Target, Ragulator complex protein LAMTOR3 (isoform X1) from Gamasina: MIALAEFEHVILQDVREQLQRMIKRVDGLNSIVFTDRDGVPVVKVSRNSQDQGFGFAKAEQMACSIASLTQAGRLQMGRPKYVISCKDSSQLICFNENQVFVHLFASSAATTGMLLCLEKELTALASDLSRVIDNS

Starting design, a 70-residue minibinder: EPLFEVVDLDQVPEPVDPDAEDQIVKIVFEKEEFNLVIVFQVVDGKLYIAIVRVPPENLDLEPLTIENLQ

Co-folded model of the target and the binder:
Amino acid sequence: MIALAEFEHVILQDVREQLQRMIKRVDGLNSIVFTDRDGVPVVKVSRNSQDQGFGFAKAEQMACSIASLTQAGRLQMGRPKYVISCKDSSQLICFNENQVFVHLFASSAATTGMLLCLEKELTALASDLSRVIDNS
Amino acid sequence: EPLFEVVDLDQVPEPVDPDAEDQIVKIVFEKEEFNLVIVFQVVDGKLYIAIVRVPPENLDLEPLTIENLQ
Repeated sequence: MIALAEFEHVILQDVREQLQRMIKRVDGLNSIVFTDRDGVPVVKVSRNSQDQGFGFAKAEQMACSIASLTQAGRLQMGRPKYVISCKDSSQLICFNENQVFVHLFASSAATTGMLLCLEKELTALASDLSRVIDNS
Repeated sequence: EPLFEVVDLDQVPEPVDPDAEDQIVKIVFEKEEFNLVIVFQVVDGKLYIAIVRVPPENLDLEPLTIENLQ
């Protein structure tokens, strides 16, 4: 268990570092969170390194977005890709890769297109993380 | 009894907060020749729904609001 715990720590730290670089590349992107299907955070990074917690409202937003994306798959309208929520001058984008859900928290000033351009890189990181979770 | 019950889909989508003004949710579906975008927007406590087809290369979804689609 010690060796597995150290391996998971190395992977999570590498993911955190890559997410931090992505945040710096996109003005208005304030936080990136990877969760499981229940909305429980696995990895969380924020533009403000002093930001240490998530309020109940953000946790509820993530859970609602996961539910919306999951329910969208039942509409038989094609493959659901994104849920994009705009509220109170903020933007939340949610998509998933396997059992990992990716959440982008941004200001409404950030362009949706710039945020969606990160999907490919984020999907690769989520896929790496998903394999670590599955092999536990 | 109804064969098809859309209560969960006809009920206000979970991202929609009836107490929030100027709320909008977009769900993007991938299709072969276009993306289909369903726009849910709450204005003054009323829910509006629009369905829009966009080119698959168009990632600028910000203009897809009920006001702009009227």

The site is an exposed strand of the target, running from R79 to K87, and the helices beside it. The binder's second strand pairs with this edge through backbone hydrogen bonds. Binder side chains also reach the target's A72 and M77, while a binder loop lies near the target's T112, G113 and L116.

Every structure and every effect on binding described here is computed, not measured. Each mutant is compared with the reference, the best design so far, which at first is the starting design.

## Mutant 1: positions 58 and 61

The mutations are N to F at position 58 and L to Y at position 61, both in a loop. N58 has no steady target contact, and L61 only grazes the target's I84, T112 and L116.

The pair is predicted to stabilize the complex. Y61 rests against all three of those target residues and Y82, while F58 finds no lasting partner. The larger ring probably fills space between the target's strand and helix, although the two mutations are not tested apart. Both enter the reference.

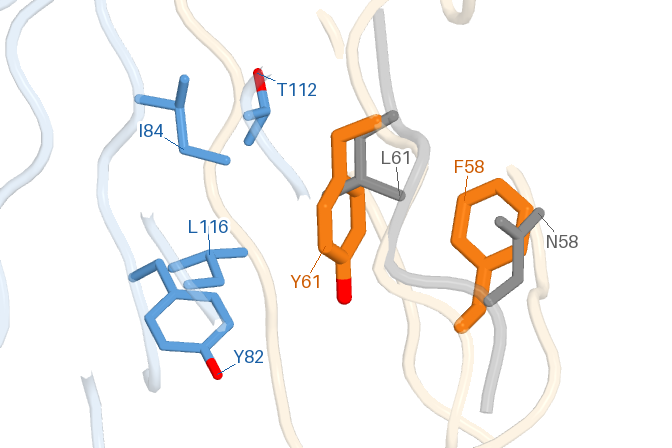
L to Y at binder position 61 and N to F at 58, with old side chains gray, new ones orange, and the target's Y82, I84, T112 and L116 blue. Here and below, any dashes link polar atoms that lie close in one sampled model; the text follows the consensus of the predictions, so the two can differ.

## Mutant 2: positions 30 and 61

Here we change E to Y at position 30 and Y to F at position 61. E30 makes a backbone hydrogen bond and a salt bridge with the target's R79; Y61 has the contacts just described.

Following these mutations, predicted binding is greatly reduced. Y30 leans on the target's K81 but loses both links to R79, and F61 no longer reaches the target's Y82. The missing charge, the missing hydroxyl or both could be responsible.

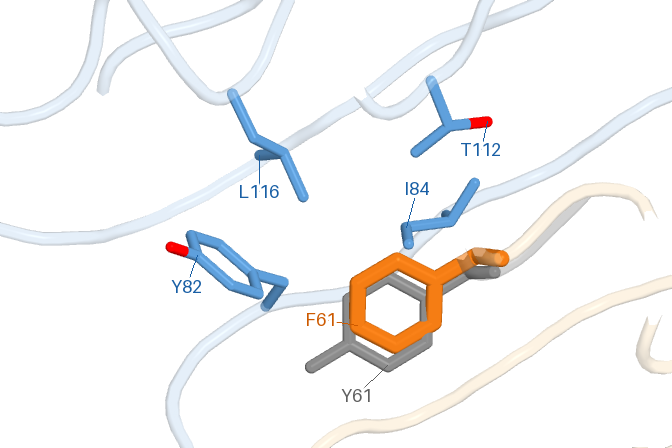
Y to F at binder position 61, beside the target's Y82, I84, T112 and L116.

## Mutant 3: positions 27 and 51

Next come I to V at position 27 and I to M at position 51. I27, on the pairing strand, lies against the target's V83. I51, on the fourth strand, brushes the target's M77.

The binder's modelled hold loosens sharply. No reliable placement emerges, so there are no contacts to interpret. Both isoleucines may help shape the binder's sheet, but we cannot apportion the loss.

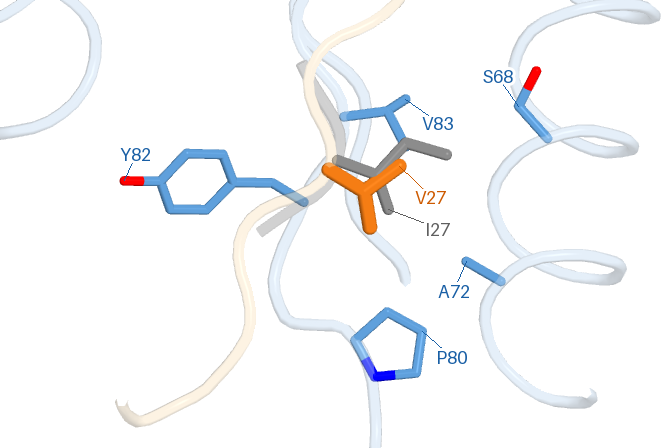
I to V at binder position 27, with the target's S68, A72, P80, Y82 and V83.

## Mutant 4: positions 21 and 36

This mutant has E to L at position 21 and L to E at position 36. E21 sits near a like charge, the target's D88, and L36 touches the target's M77.

It is expected to keep about the affinity of the reference, which stays in place. L21 makes no steady contact, E36 only skims M77, and the binder's D19 gains a salt bridge with the target's K87. Better electrostatics may offset poorer packing.

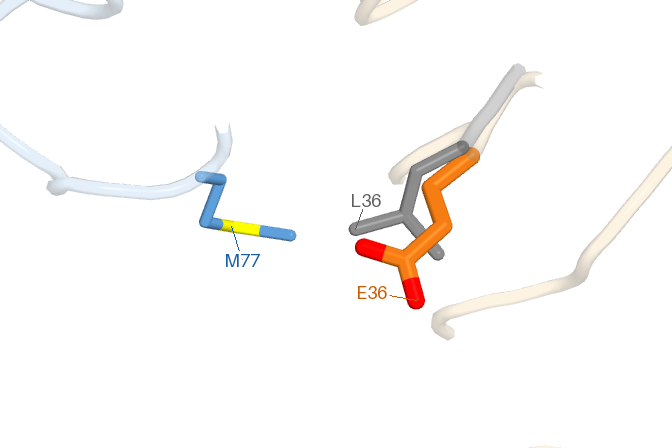
L to E at binder position 36, next to the target's M77.

## Mutant 5: positions 38 and 51

We now take I to V at position 38 and I to F at position 51. I38, on the third strand, contacts the target's M77, which I51 touches lightly.

If we introduce both, the prediction is much looser binding. The binder cannot be placed with confidence. This is the second such result with position 51 altered, suggesting little room there for a different shape, though V38 may contribute.

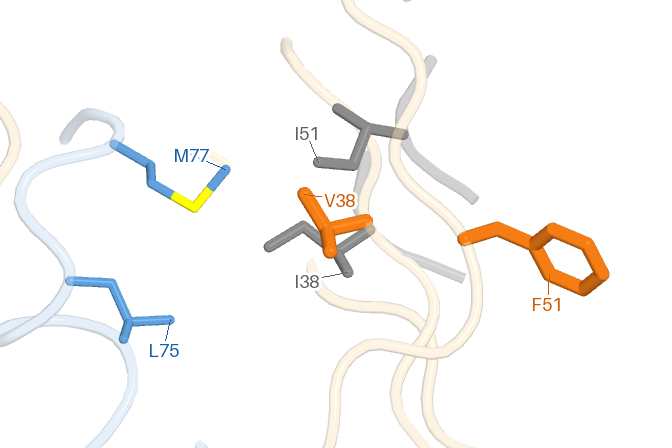
I to V at binder position 38 and I to F at 51, near the target's L75 and M77.

## Mutant 6: positions 27 and 30

Two side chains are shortened: I to V at position 27 and E to D at position 30. I27 meets the target's V83, and E30 pairs with its R79.

This variant is a weaker predicted binder than the reference. V27 still touches V83. D30 keeps the backbone bond but not the salt bridge, probably because aspartate falls short. Since V27 allows a defined complex here, it alone does not explain mutant 3.

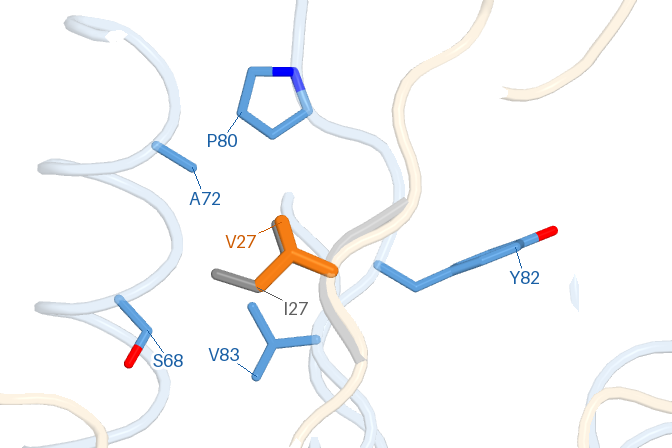
I to V at binder position 27, among the target's S68, A72, P80, Y82 and V83.

## Mutant 7: positions 29 and 36

The mutations are F to W at position 29 and L to W at position 36. F29 nestles among the target's A72 and M77 through P80, and L36 shares M77.

The computed effect is to destabilize the complex. W29 adds contact with the target's L75 and a hydrogen bond to its G78 backbone, and W36 stays on M77. However, the binder's E30 loses both links to the target's R79. The bulky rings may displace this end of the strand.

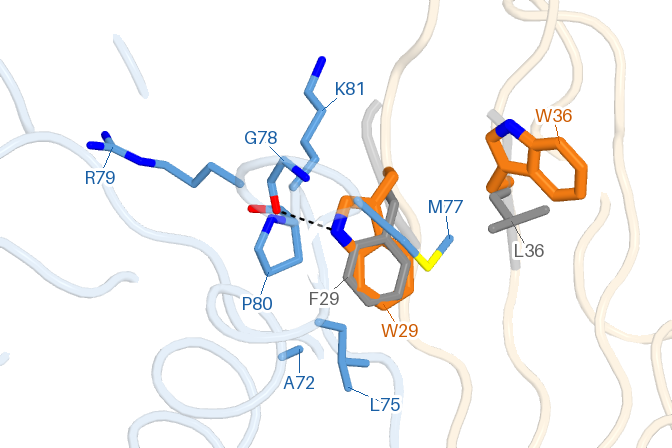
F to W at binder position 29 and L to W at 36, with the target's A72, L75 and M77 through K81.

## Mutant 8: positions 24 and 61

Consider I to T at position 24 with Y to F at position 61. I24 meets the target's C86 through both packing and a backbone bond; Y61 spans the target's strand and helix.

Predicted binding is much reduced afterward. T24 keeps only the backbone bond, and F61 touches only the target's I84. The binder's L59 and E30 also lose contacts. F61 is shared with mutant 2, which suggests that the tyrosine hydroxyl helps seat the ring.

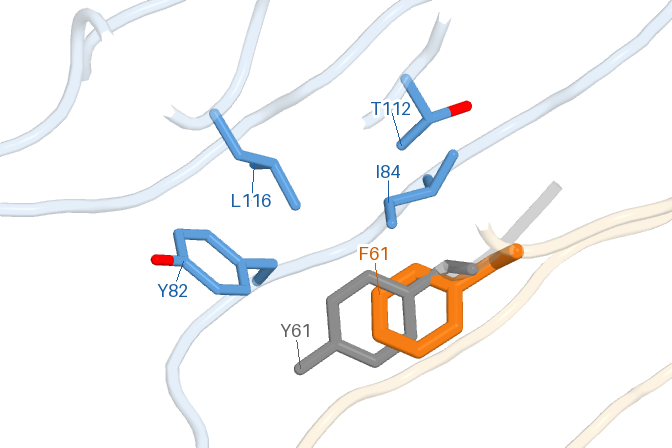
Y to F at binder position 61, shown with the target's Y82, I84, T112 and L116.

## Mutant 9: positions 51 and 62

Here the changes are I to V at position 51 and E to R at position 62. I51 grazes the target's M77, and the loop residue E62 grazes its A110, T111 and T112.

With these, the predicted hold loosens. R62 touches the target's T111 and hydrogen-bonds to its S108 backbone, but V51 loses M77 and the binder's L59 leaves the target's L116. The new polar contact apparently does not repay the lost nonpolar ones.

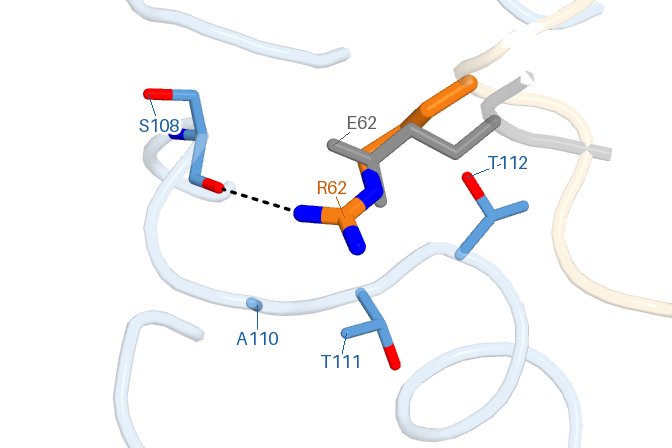
E to R at binder position 62, by the target's S108, A110, T111 and T112.

## Mutant 10: positions 25 and 35

This pair is V to I at position 25 and N to L at position 35. V25 rests on the target's S85, and N35 lightly touches its K81.

The mutant is expected to lose affinity. I25 only skims the target's V83, I84 and S85, L35 has no steady partner, and the binder's E30 parts from the target's R79. A small disturbance of the strand pairing is one possible cause.

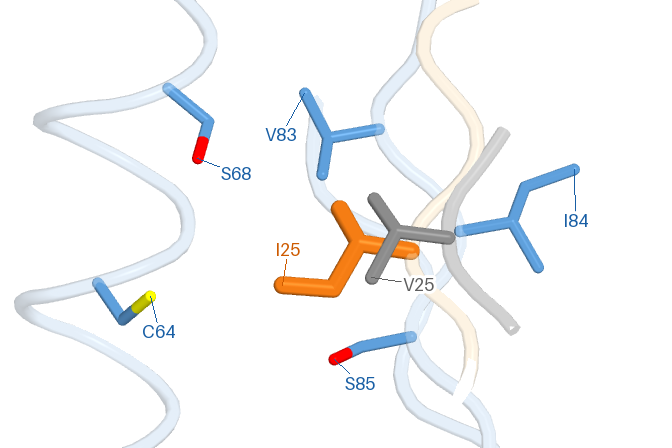
V to I at binder position 25, with the target's C64, S68, V83, I84 and S85.

## Mutant 11: positions 30 and 61

Now we try E to W at position 30 and Y to K at position 61. These replace the partner of the target's R79 and the ring lying on its Y82, I84, T112 and L116.

What the model shows is far looser binding. W30 touches the target's K81 instead of R79, K61 makes no stable contact, and the binder's L59 loses its backbone bond to the target's G113. Tryptophan cannot form a salt bridge, and lysine probably suits the largely nonpolar patch poorly.

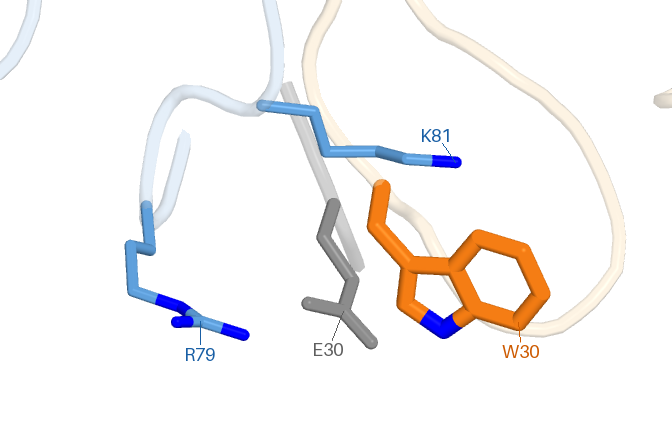
E to W at binder position 30, beside the target's R79 and K81.

## Mutant 12: positions 29 and 31

The mutations are F to D at position 29 and K to V at position 31. F29 occupies the hollow lined by the target's A72, M77 and P80. K31 touches that M77 and hydrogen-bonds to its backbone.

This variant is predicted to be a far weaker binder than the reference. No trustworthy arrangement is found. Burying a carboxylate in place of a phenyl ring would be costly, and valine cannot supply lysine's side-chain hydrogen bond; either may matter.

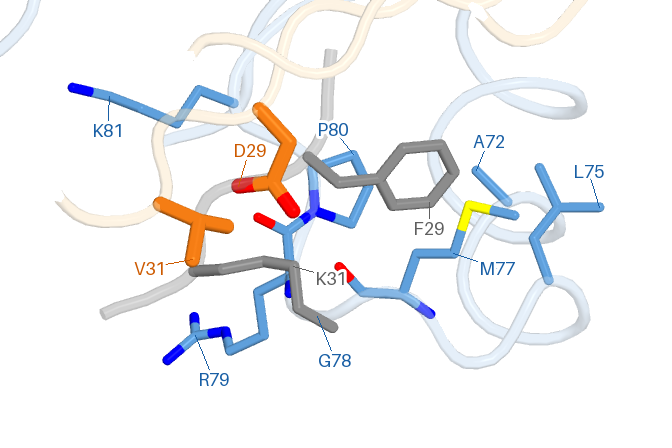
F to D at binder position 29 and K to V at 31, with the target's A72, L75 and M77 through K81.

## Mutant 13: positions 23 and 24

On the pairing strand, we change Q to R at position 23 and I to T at position 24. Q23 lies against the target's K87, and I24 against its C86, with a backbone bond.

The modelled outcome is a more stable complex, and both mutations join the reference. R23 still touches K87, and T24 retains just the backbone bond. These contacts do not explain the gain. The tolerance of T24 here does strengthen the case against F61 in mutant 8.

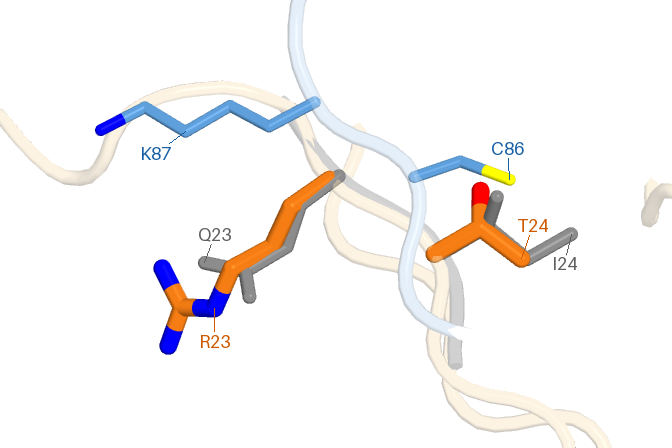
Q to R at binder position 23 and I to T at 24, by the target's C86 and K87.

## Mutant 14: positions 29 and 31

Next are F to Y at position 29 and K to D at position 31. F29 sits in its hollow, and in the new reference K31 only brushes the target's M77 and G78.

Following the change, computed binding is reduced. Y29 keeps the ring's contacts and hydrogen-bonds to the target's A72 backbone, while D31 has no steady contact. The binder's I27 slips off the target's V83. Accommodating the hydroxyl may nudge the strand, though D31 could be responsible.

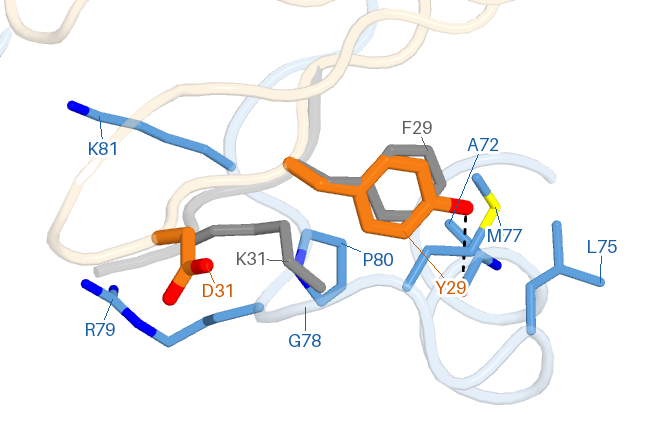
F to Y at binder position 29 and K to D at 31, near the target's A72, L75 and M77 through K81.

## Mutant 15: positions 24 and 59

This mutant carries T to V at position 24 and L to K at position 59. T24 makes a backbone bond with the target's C86. L59 makes one with the target's G113 and leans on its L116.

The predicted hold loosens greatly. The binder shifts, neither new residue keeps a steady contact, and salt bridges to the target's R79 and K87 disappear. Valine resembles both residues already accommodated at position 24, so the charged K59 is the likelier cause.

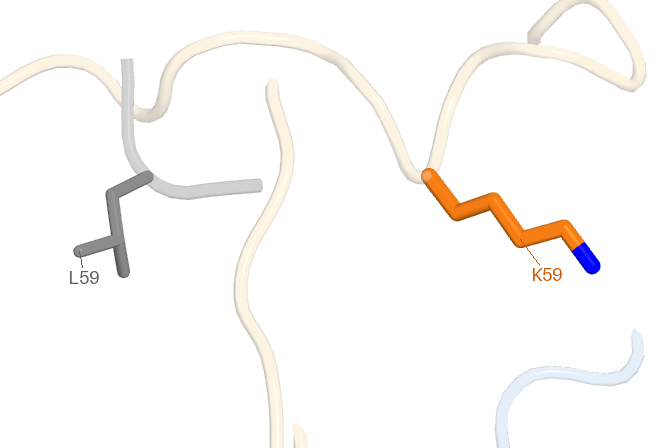
L to K at binder position 59, with the reference superimposed on the mutant's pose.

## Mutant 16: positions 61 and 62

Two neighbors trade identities: Y to E at position 61 and E to Y at position 62. Y61 covers the patch around the target's I84 and L116, while E62 skims the target's T111 and T112.

The variant is expected to lose much of its affinity. Neither new residue holds a target contact, and the binder's E30 separates from the target's R79. It seems that a ring one position along cannot substitute, and glutamate fits the patch no better than lysine.

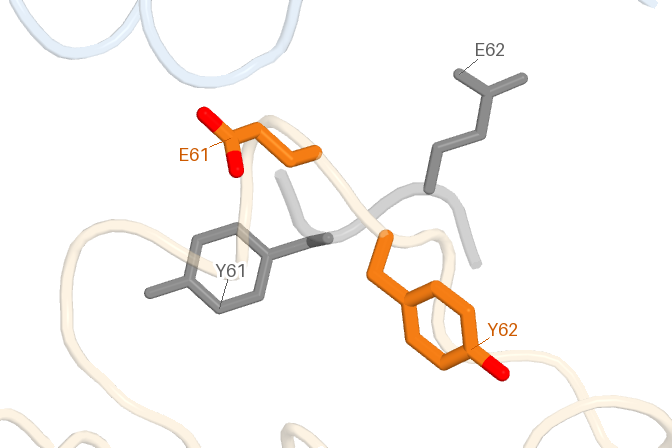
Y to E at binder position 61 and E to Y at 62, with the reference overlaid on the mutant's pose.

## Mutant 17: positions 20 and 26

The mutations are A to E at position 20 and K to F at position 26. A20, in a loop, has no steady target contact. K26 makes a backbone bond with the target's I84.

If we introduce them, we see much looser predicted binding. F26 keeps that bond and adds packing on the target's I84 and C86, but E20 approaches the target's like-charged E60. The binder's R23 loses the target's K87, and its E30 loses the backbone bond to the target's R79. Repulsion or crowding may disturb both ends of the strand.

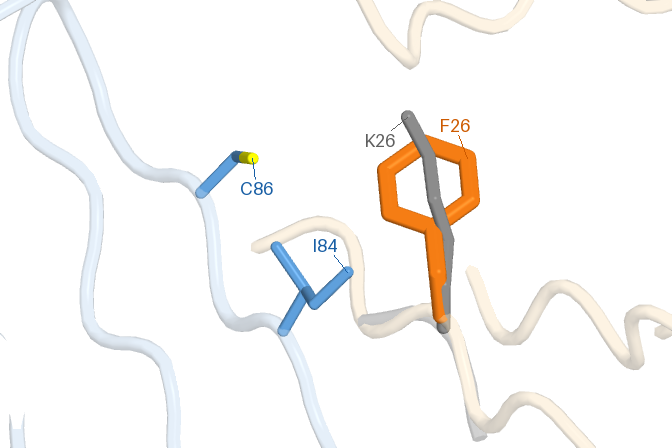
K to F at binder position 26, beside the target's I84 and C86.

## The final design

The best design overall is mutant 13: EPLFEVVDLDQVPEPVDPDAEDRTVKIVFEKEEFNLVIVFQVVDGKLYIAIVRVPPEFLDYEPLTIENLQ

It carries Q to R at position 23, I to T at 24, N to F at 58 and L to Y at 61. Its interface is modelled with confidence, and its predicted binding is far better than that of the start.

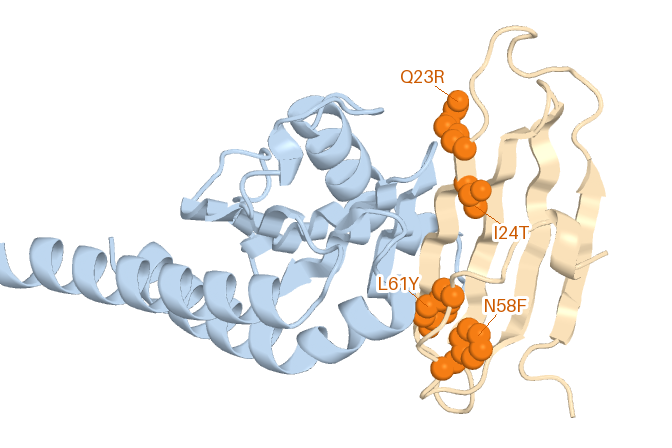
The whole final complex, with the target pale blue, the binder pale orange and side chains that differ from the start as orange spheres.

## What this target wants

The predictions favor a strand that pairs with the target's R79 to C86 edge through the backbones of binder positions 24, 26, 28 and 30. At one end, they favor glutamate at 30, long enough to reach the target's R79. At the other, they favor R23 with T24, for reasons the contacts leave open.

Two largely nonpolar patches complete the interface. Around the target's A72, M77 and P80, the favored binder residues are phenylalanine at 29 and isoleucines at 38 and 51, with I27 nearby on the target's V83; position 36 appears more forgiving. Around the target's Y82, I84, T112 and L116, they are tyrosine at 61, hydroxyl included, and leucine at 59.

The predictions disfavor charges at binder positions 29, 59 and 61, larger rings at 29, reshaping position 51, and an acid near the target's E60. Added local contacts tend not to pay when the strand loses its links to the target's R79. Because all mutations come in pairs, these preferences for single positions remain inferences.